Engineer: The target is an ABC transporter substrate-binding protein from Pseudomonadota: FSSAYAPFYLAVCGPAEAPIATLEDLKGKTISVTRGAIEDIELSKVAPEGVTIKRFEDNNSTIAAYLAGQVDLIASGNVVMVAISEKNPKRVPALKVKLKDSPVYVGVN

The starting design is an 87-residue minibinder: MRLAPLLIDYMRQAVGVLVDLDIPPAKAYRGLEIMYFAFYQEIAEDPDSSEADLRELDRARARDRARLDRAARARHRRRRAAGLPPN

Modelled complex:
């Protein structure tokens, strides 16, 4: 049995304490995303009725909106989420709902 | 839209964020390599992608790496000018 590891994922993320685990839990929430990015495309495919998608022109604006509390959640990928967590400990985005992942089987060498 | 341009655009912007936040070079390089490894797998598994998309990914990886190299050299110069050890 090999372990699957997903070094690339796109997800809706938000505060660790937010009680969000499923797509249905997104109803009534406002989510920031970068216009035309892969996160926008994937979120738009699955967002349930009642989600407000706020589209910003670049990643910096999308991140700033989340950190300032202008939106409830952020749609982004794991690299950007790690970078945010390294520099902004007050509103660390935790994974809530995956939109896409790319599992990779980790080999030892 | 083809998958490769979307992944390339994502990574270009992600590298921009890493540089803007002054993420230590070792962490940024590790992130770059892990992400491109995953992108090659995504393209290999995508029935609408081709060998040309893999070559496009190679070029993008080189461009993203070059940007990180420049940022690392600039950071090294700033640290040396300030009397700090290289990192």
């Amino acid at each position: 049995f090999s372990s699957a590891y997903a070094p690339f994922y796109l997800a809706v993320c938000g505060p660790a304490e937010a009680p969000i685990a499923t797509l249905e839990d997104l109803k009534g929430k406002t989510i920031s995303v970068t216009r035309g990015a892969i996160e926008d495309i994937e979120l738009s495919k699955v967002a349930p009725e009642g989600v407000t998608i706020k589209r910003f022109e670049d990643n910096n604006s999308t991140i700033a909106a989340y950190l300032a509390g202008q939106v409830d959640l952020i749609a982004s990928g794991n690299v950007v989420m790690v970078a945010i967590s390294e520099k902004n400990p007050k509103r660390v985005p935790a994974l809530k709902v995956k939109l896409k992942d790319s599992p990779v089987y980790v080999g030892v060498n | 839209m083809r998958l490769a341009p979307l992944l390339i655009d994502y990574m270009r912007q992600a590298v921009g964020v890493l540089v803007d936040l002054d993420i230590p070079p070792a962490k940024a390089y590790r992130g770059l390599e892990i992400m491109y490894f995953a992108f090659y797998q995504e393209i290999a598994e995508d029935p609408d992608s081709s060998e040309a998309d893999l070559r496009e990914l190679d070029r993008a990886r080189a461009r993203d790496r070059a940007r990180l190299d420049r940022a690392a050299r600039a950071r090294h110069r700033r640290r040396r000018a300030a009397g700090l050890p290289p990192n």

Where does it sit?

Analyst: Two binder helices cover a hydrophobic surface around target Phe8, Ile38, Val79 and Ala83, with polar target residues such as Glu39, Glu86 and Lys100 nearby. All structures and binding effects here are computed, not measured.

Engineer: Take binder tyrosine 10 to serine, alanine 14 to isoleucine and glutamate 42 to histidine. Tyr10 touches target Phe8, Ile38, Glu39 and Gly77, Ala14 meets target Val79, and Glu42 reaches target Phe8, Lys100 and Ser102. Can this design out-bind the start?

Analyst: No, it is predicted to fall short, with no reliable placement. Losing the aromatic ring or the Lys100 salt bridge could matter, but the edits cannot be separated.

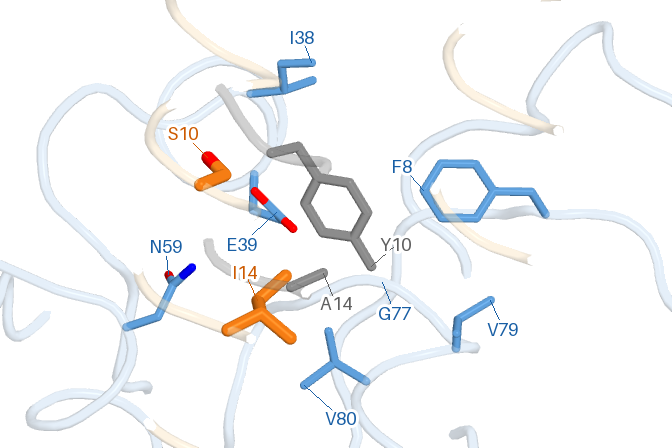
Tyrosine 10 to serine and alanine 14 to isoleucine, old side chains gray and new ones orange, near target Phe8, Glu39 and Val79 in blue. Throughout, dashed lines are the polar contacts of just the one model drawn; the description keeps to bonds found in a majority of the models.

Engineer: Binder Ile23 touches target Ala83, Glu86 and Lys87, Met35 meets target Phe8 and Val79, and Gln41 meets target Val104. Should I expect isoleucine 23 to leucine, methionine 35 to isoleucine and glutamine 41 to arginine to leave binding intact, or change it?

Analyst: Expect a change for the worse. The docking is too uncertain to show why.

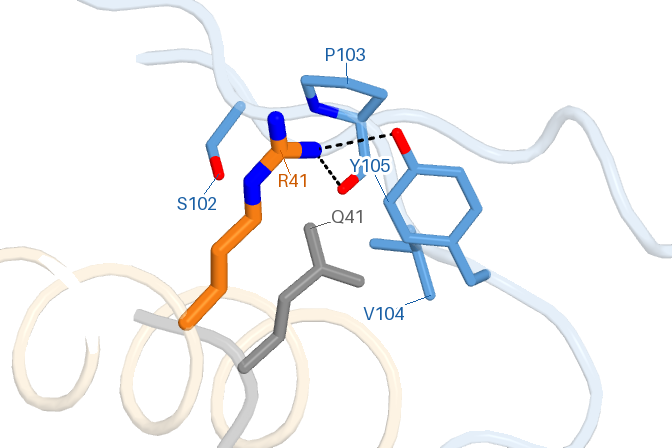
Glutamine 41 to arginine near target Pro103 and Val104.

Engineer: Binder Leu3 grazes target Ile38, Met35 lies against target Phe8 and Val79, and Glu42 pairs with target Lys100. Determine whether binding rises after leucine 3 to glutamine, methionine 35 to tyrosine and glutamate 42 to aspartate.

Analyst: No, predicted binding falls, and no clear arrangement emerges. Tyrosine may be too bulky or aspartate too short.

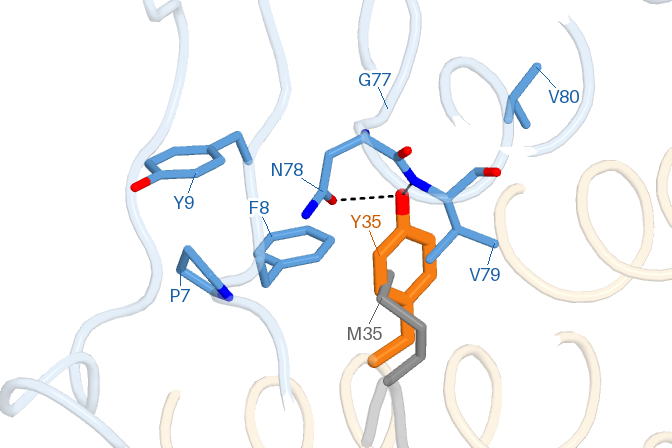
Methionine 35 to tyrosine near target Phe8 and Val79.

Engineer: Can methionine 35 to leucine alone, at that contact with target Phe8 and Val79, out-bind the running best?

Analyst: Yes, by a large predicted margin, and this becomes the running best. Leu35 keeps both partners. Binder Tyr10 gains hydrogen bonds to target Glu39 and the Gly77 backbone, and binder Ile34 reaches target Val79, though some other packing is lost. Leucine is less flexible than methionine and probably seats the second helix better on this hydrophobic patch.

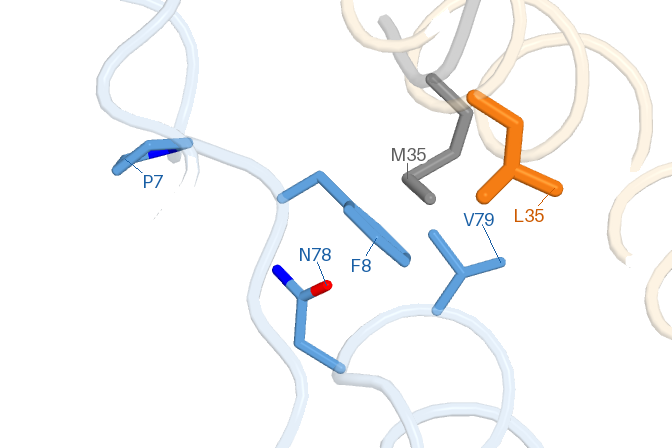
Methionine 35 to leucine beside target Phe8 and Val79.

Engineer: Binder Asp9, in the first helix, has no lasting target contact. Should aspartate 9 to phenylalanine leave binding intact, or change it?

Analyst: Change it, greatly for the worse in the prediction. The design has no dependable placement, and contacts do not explain the loss.

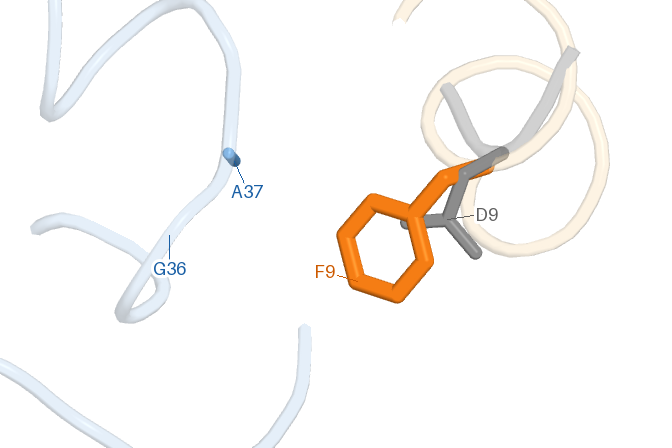
Aspartate 9 to phenylalanine, overlaid on the earlier pose, near target Gly36 and Ala37.

Engineer: Binder Gln13 brushes target Thr34 and Asn59, Asp20 hydrogen-bonds to target Asn60, and Phe39 rests against target Phe8. Does binding rise after glutamine 13 to tryptophan, aspartate 20 to lysine and phenylalanine 39 to glutamine?

Analyst: No, computed binding falls sharply, leaving the docking unresolved. Added bulk, reversed charge and lost aromatic packing are all possible causes.

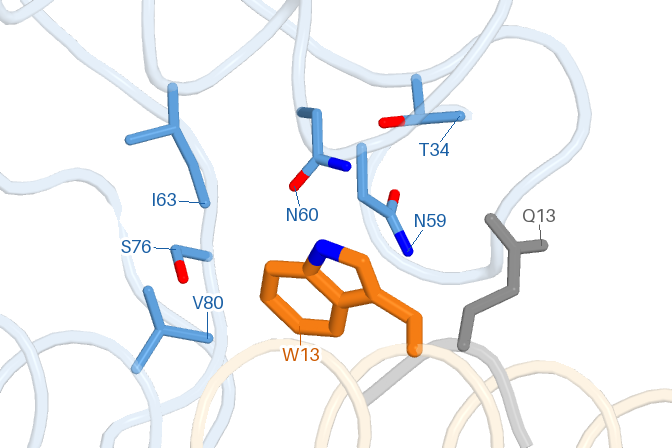
Glutamine 13 to tryptophan near target Thr34 and Asn59.

Engineer: Binder Ile34 sits against target Phe8 and Val79. Can isoleucine 34 to methionine beat the running best?

Analyst: No, it is predicted to fall far short. Met34 touches target Tyr5 instead, and binder Tyr10 loses its hydrogen bonds. Leaving the central patch probably unsettles the wider interface.

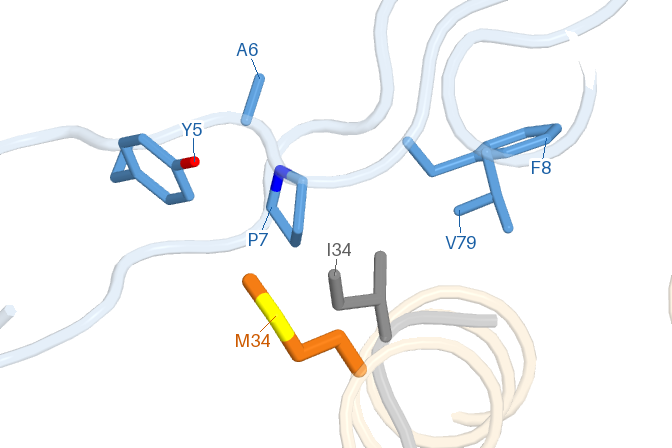
Isoleucine 34 to methionine near target Tyr5, Phe8 and Val79.

Engineer: Binder Leu6 nestles against target Ile38 and Ile41. Should leucine 6 to valine preserve binding, or change it?

Analyst: Expect a large change for the worse, with no credible docking. Valine may be too short to reach those isoleucines.

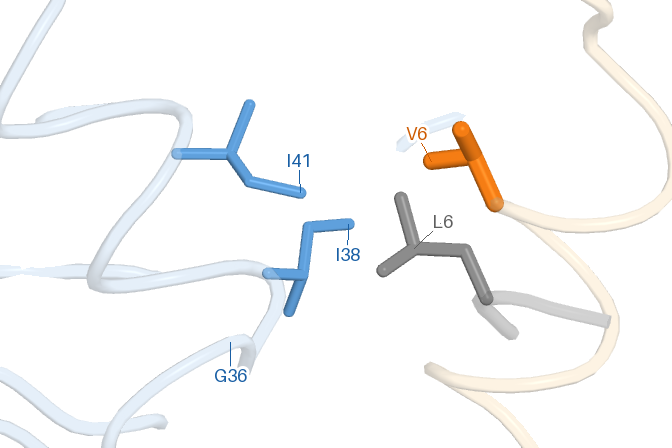
Leucine 6 to valine beside target Ile38 and Ile41.

Engineer: At the same contact, determine whether binding rises after leucine 6 to phenylalanine.

Analyst: No, modelled binding falls steeply, again without a settled pose. Since smaller and larger hydrophobic residues both lose, shape probably matters here.

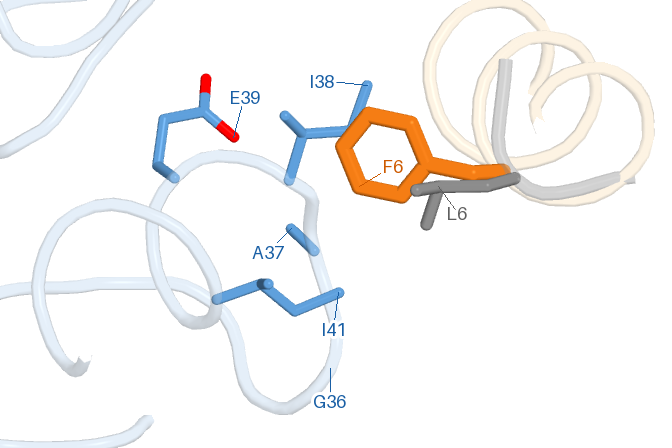
Leucine 6 to phenylalanine, overlaid on the earlier pose, near target Ile38 and Ile41.

Engineer: Binder Tyr10 touches target Phe8, Leu10 and Ile38 and hydrogen-bonds to target Glu39 and Gly77. Ala14 grazes target Asn59 and Val80, and Arg30 has no stable partner. Can tyrosine 10 to histidine, alanine 14 to serine and arginine 30 to alanine out-bind the running best?

Analyst: Yes, by a wide computed margin, and all three carry forward. His10 still meets target Phe8 and Ile38 and hydrogen-bonds to Glu39. Binder Val17 gains target Val80, and binder Leu21 forms a backbone hydrogen bond with target Lys87. The smaller ring may let the first helix settle better, though this design alone cannot assign credit.

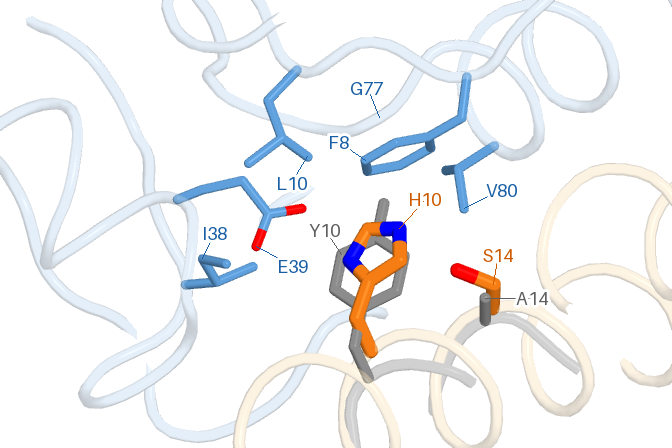
Tyrosine 10 to histidine and alanine 14 to serine near target Phe8, Glu39 and Val80.

Engineer: Binder Gln13 skims target Asn59, Asp20 bonds to target Asn60, and Phe39 meets target Phe8. Should glutamine 13 to threonine, aspartate 20 to serine and phenylalanine 39 to threonine leave binding intact, or change it?

Analyst: Change it, much for the worse in the prediction, with no trustworthy pose. Lost aromatic cover for target Phe8 is one possible cause.

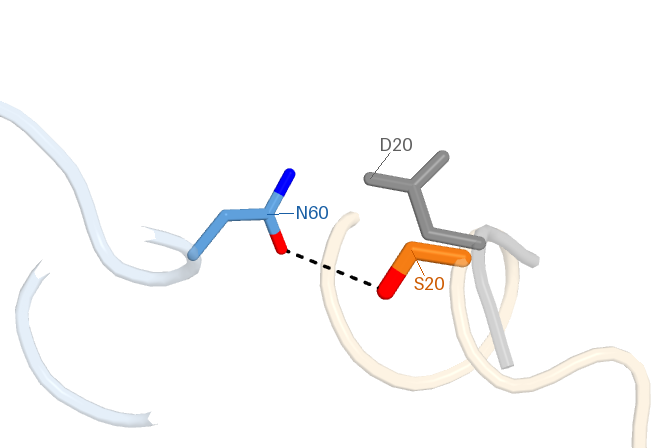
Aspartate 20 to serine beside target Asn60.

Engineer: Binder His10 touches target Phe8 and Ile38 and bonds to Glu39. Determine whether binding rises after histidine 10 to lysine.

Analyst: No, predicted binding falls heavily. Lys10 gains a salt bridge to target Glu39 and a hydrogen bond to target Ser76, but leaves Phe8, and binder Leu21 loses its backbone bond. Charge pairing apparently cannot replace a ring here.

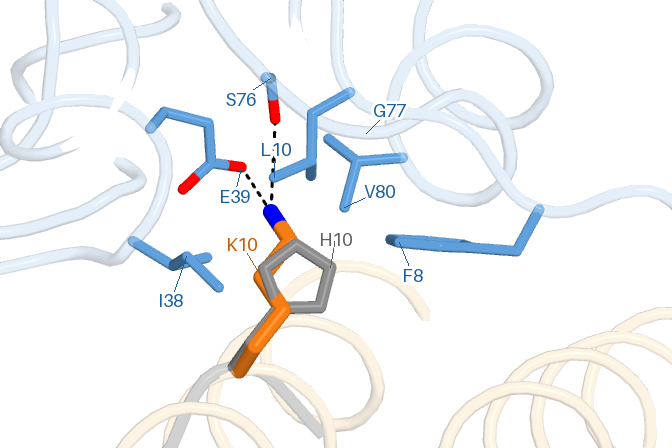
Histidine 10 to lysine near target Phe8, Glu39 and Ser76.

Engineer: Starting from those same histidine contacts, can the reversal, histidine 10 to tyrosine, out-bind the running best?

Analyst: No, it falls short in the prediction. Tyr10 keeps those partners and regains the target Gly77 backbone bond, but binder Leu21 loses its bond to target Lys87. This isolates a benefit from histidine, perhaps because its compact ring suits the seating of the whole helix.

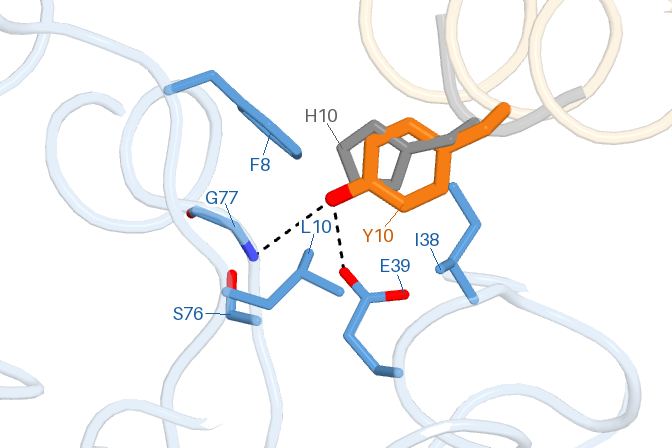
Histidine 10 to tyrosine near target Phe8, Glu39 and Gly77.

Engineer: Binder Gln13 and Asp22 lightly touch target Asn59 and Lys87 respectively, while Glu42 bonds to target Lys100 and Ser102. Should glutamine 13 to methionine, aspartate 22 to serine and glutamate 42 to aspartate preserve binding, or change it?

Analyst: Expect a change for the worse. Met13 rests against target Asn59, and Asp42 keeps the salt bridge but loses target Ser102. Binder Leu21's backbone bond also goes. The shorter acid may lack reach, though its effect is not isolated.

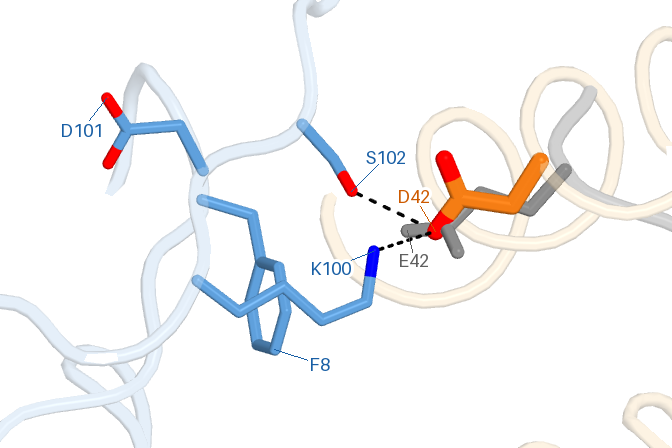
Glutamate 42 to aspartate near target Lys100 and Ser102.

Engineer: Binder Gln13 brushes target Asn59, while Lys27 and Glu42 form salt bridges with target Glu86 and Lys100 respectively. Does binding rise after glutamine 13 to glutamate, lysine 27 to asparagine and glutamate 42 to leucine?

Analyst: No, computed binding falls sharply. Both bridges vanish, and Leu42 lies against target Phe8 and Ser102. That packing probably cannot repay the lost charge pairs, though Glu13 may also contribute.

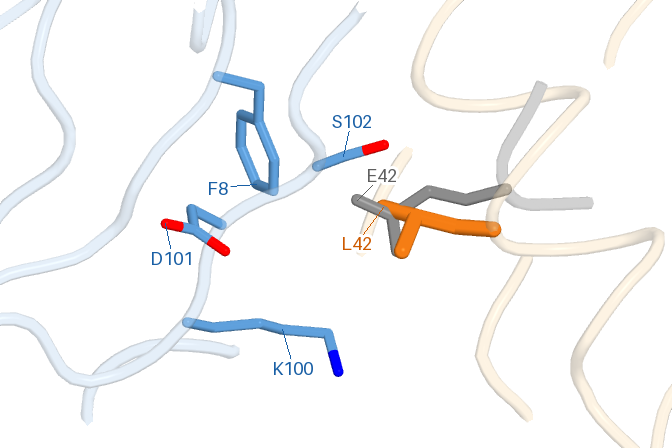
Glutamate 42 to leucine near target Phe8, Lys100 and Ser102.

Engineer: Binder Ser14 just reaches target Asn59 and Val80. Can serine 14 to phenylalanine beat the running best?

Analyst: No, it is predicted to fall far short, with no convincing placement. There is probably too little room for a ring.

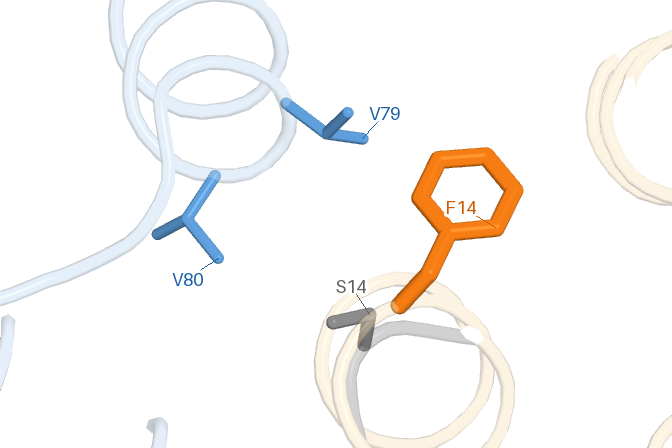
Serine 14 to phenylalanine beside target Val79 and Val80.

Engineer: Binder Asp20 hydrogen-bonds to target Asn60. Should aspartate 20 to serine alone leave binding intact, or change it?

Analyst: Leave it about intact in the prediction, so the running best stays. Ser20 only grazes Asn60, suggesting that the bond is dispensable. The earlier loss involving this edit therefore points to binder Thr13, Thr39 or the combination.

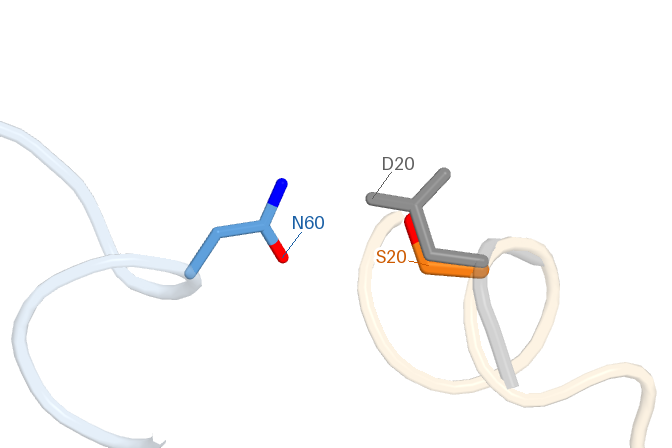
Aspartate 20 to serine near target Asn60.

Engineer: Binder Leu6 meets target Ile38 and Ile41, Asp20 bonds to target Asn60, and Ala38 touches target Phe8. Determine whether binding rises after leucine 6 to tryptophan, aspartate 20 to tyrosine and alanine 38 to methionine.

Analyst: No, modelled binding falls steeply, and the docking is uncertain. All three edits add bulk, so crowding is plausible.

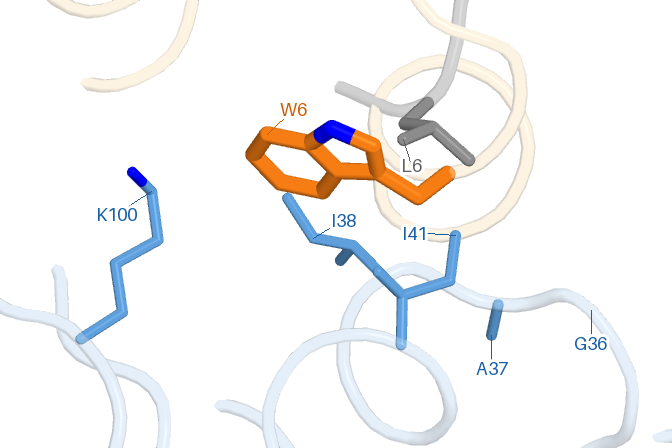
Leucine 6 to tryptophan, overlaid on the earlier pose, near target Ile38 and Ile41.

Engineer: Binder Ile34 still touches target Phe8 and Val79. Can isoleucine 34 to tyrosine out-bind the running best?

Analyst: No, it roughly ties in the prediction and is not kept. Tyr34 retains both partners, touches target Ser2, and hydrogen-bonds to target Asn78 and the backbone of Ala6, Pro7 and Phe8. Binder Lys27 and Ala38 lose packing, which, along with the cost of stripping water from polar groups, may cancel the gain.

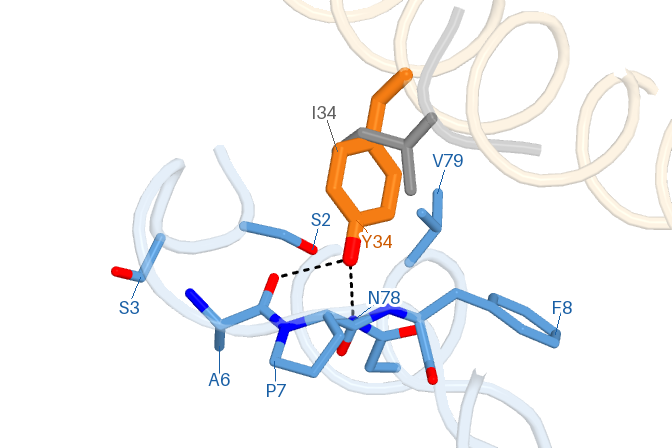
Isoleucine 34 to tyrosine near target Phe8, Asn78 and Val79.

Engineer: Which design is best overall?

Analyst: The one combining methionine 35 to leucine, tyrosine 10 to histidine, alanine 14 to serine and arginine 30 to alanine. Its interface is confidently modelled, and it is predicted to bind far better than the start: MRLAPLLIDHMRQSVGVLVDLDIPPAKAYAGLEILYFAFYQEIAEDPDSSEADLRELDRARARDRARLDRAARARHRRRRAAGLPPN

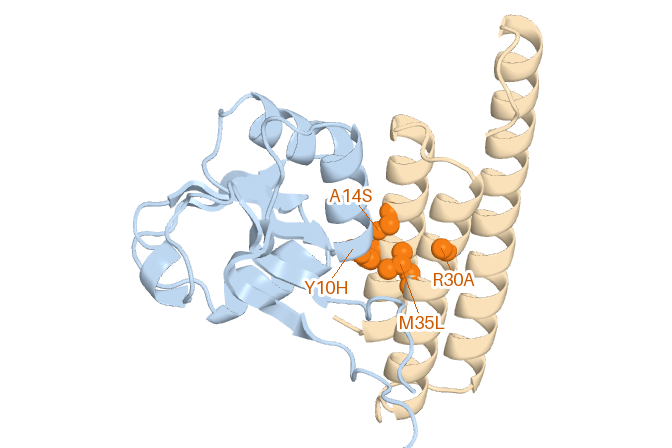
The final complex, target pale blue and binder pale orange, with side chains that differ from the start as orange spheres.

Engineer: What does this target want from a binder?

Analyst: The predictions favor closely fitted hydrophobic cover for target Phe8 and Val79: leucine at binder position 35 and a residue at 34 that keeps both contacts, as isoleucine and tyrosine do. Binder Ala38 and Phe39 complete that patch. They also favor leucine at binder position 6 against target Ile38 and Ile41, and histidine at 10, whose ring meets target Phe8 while bonding to Glu39.

Further out, the favored design lays binder Val17, Leu18, Leu21 and Ile23 along the target helix from Val79 to Lys87. It also pairs binder Lys27 and Glu42 with target Glu86 and Lys100, although support for those bridges comes only from combined edits.

The predictions disfavor phenylalanine at binder positions 6, 9 and 14, valine at 6, lysine at 10 and methionine at 34. Extra polar bonds alone do not ensure better predicted binding, and keeping the hydrophobic fit appears to matter more.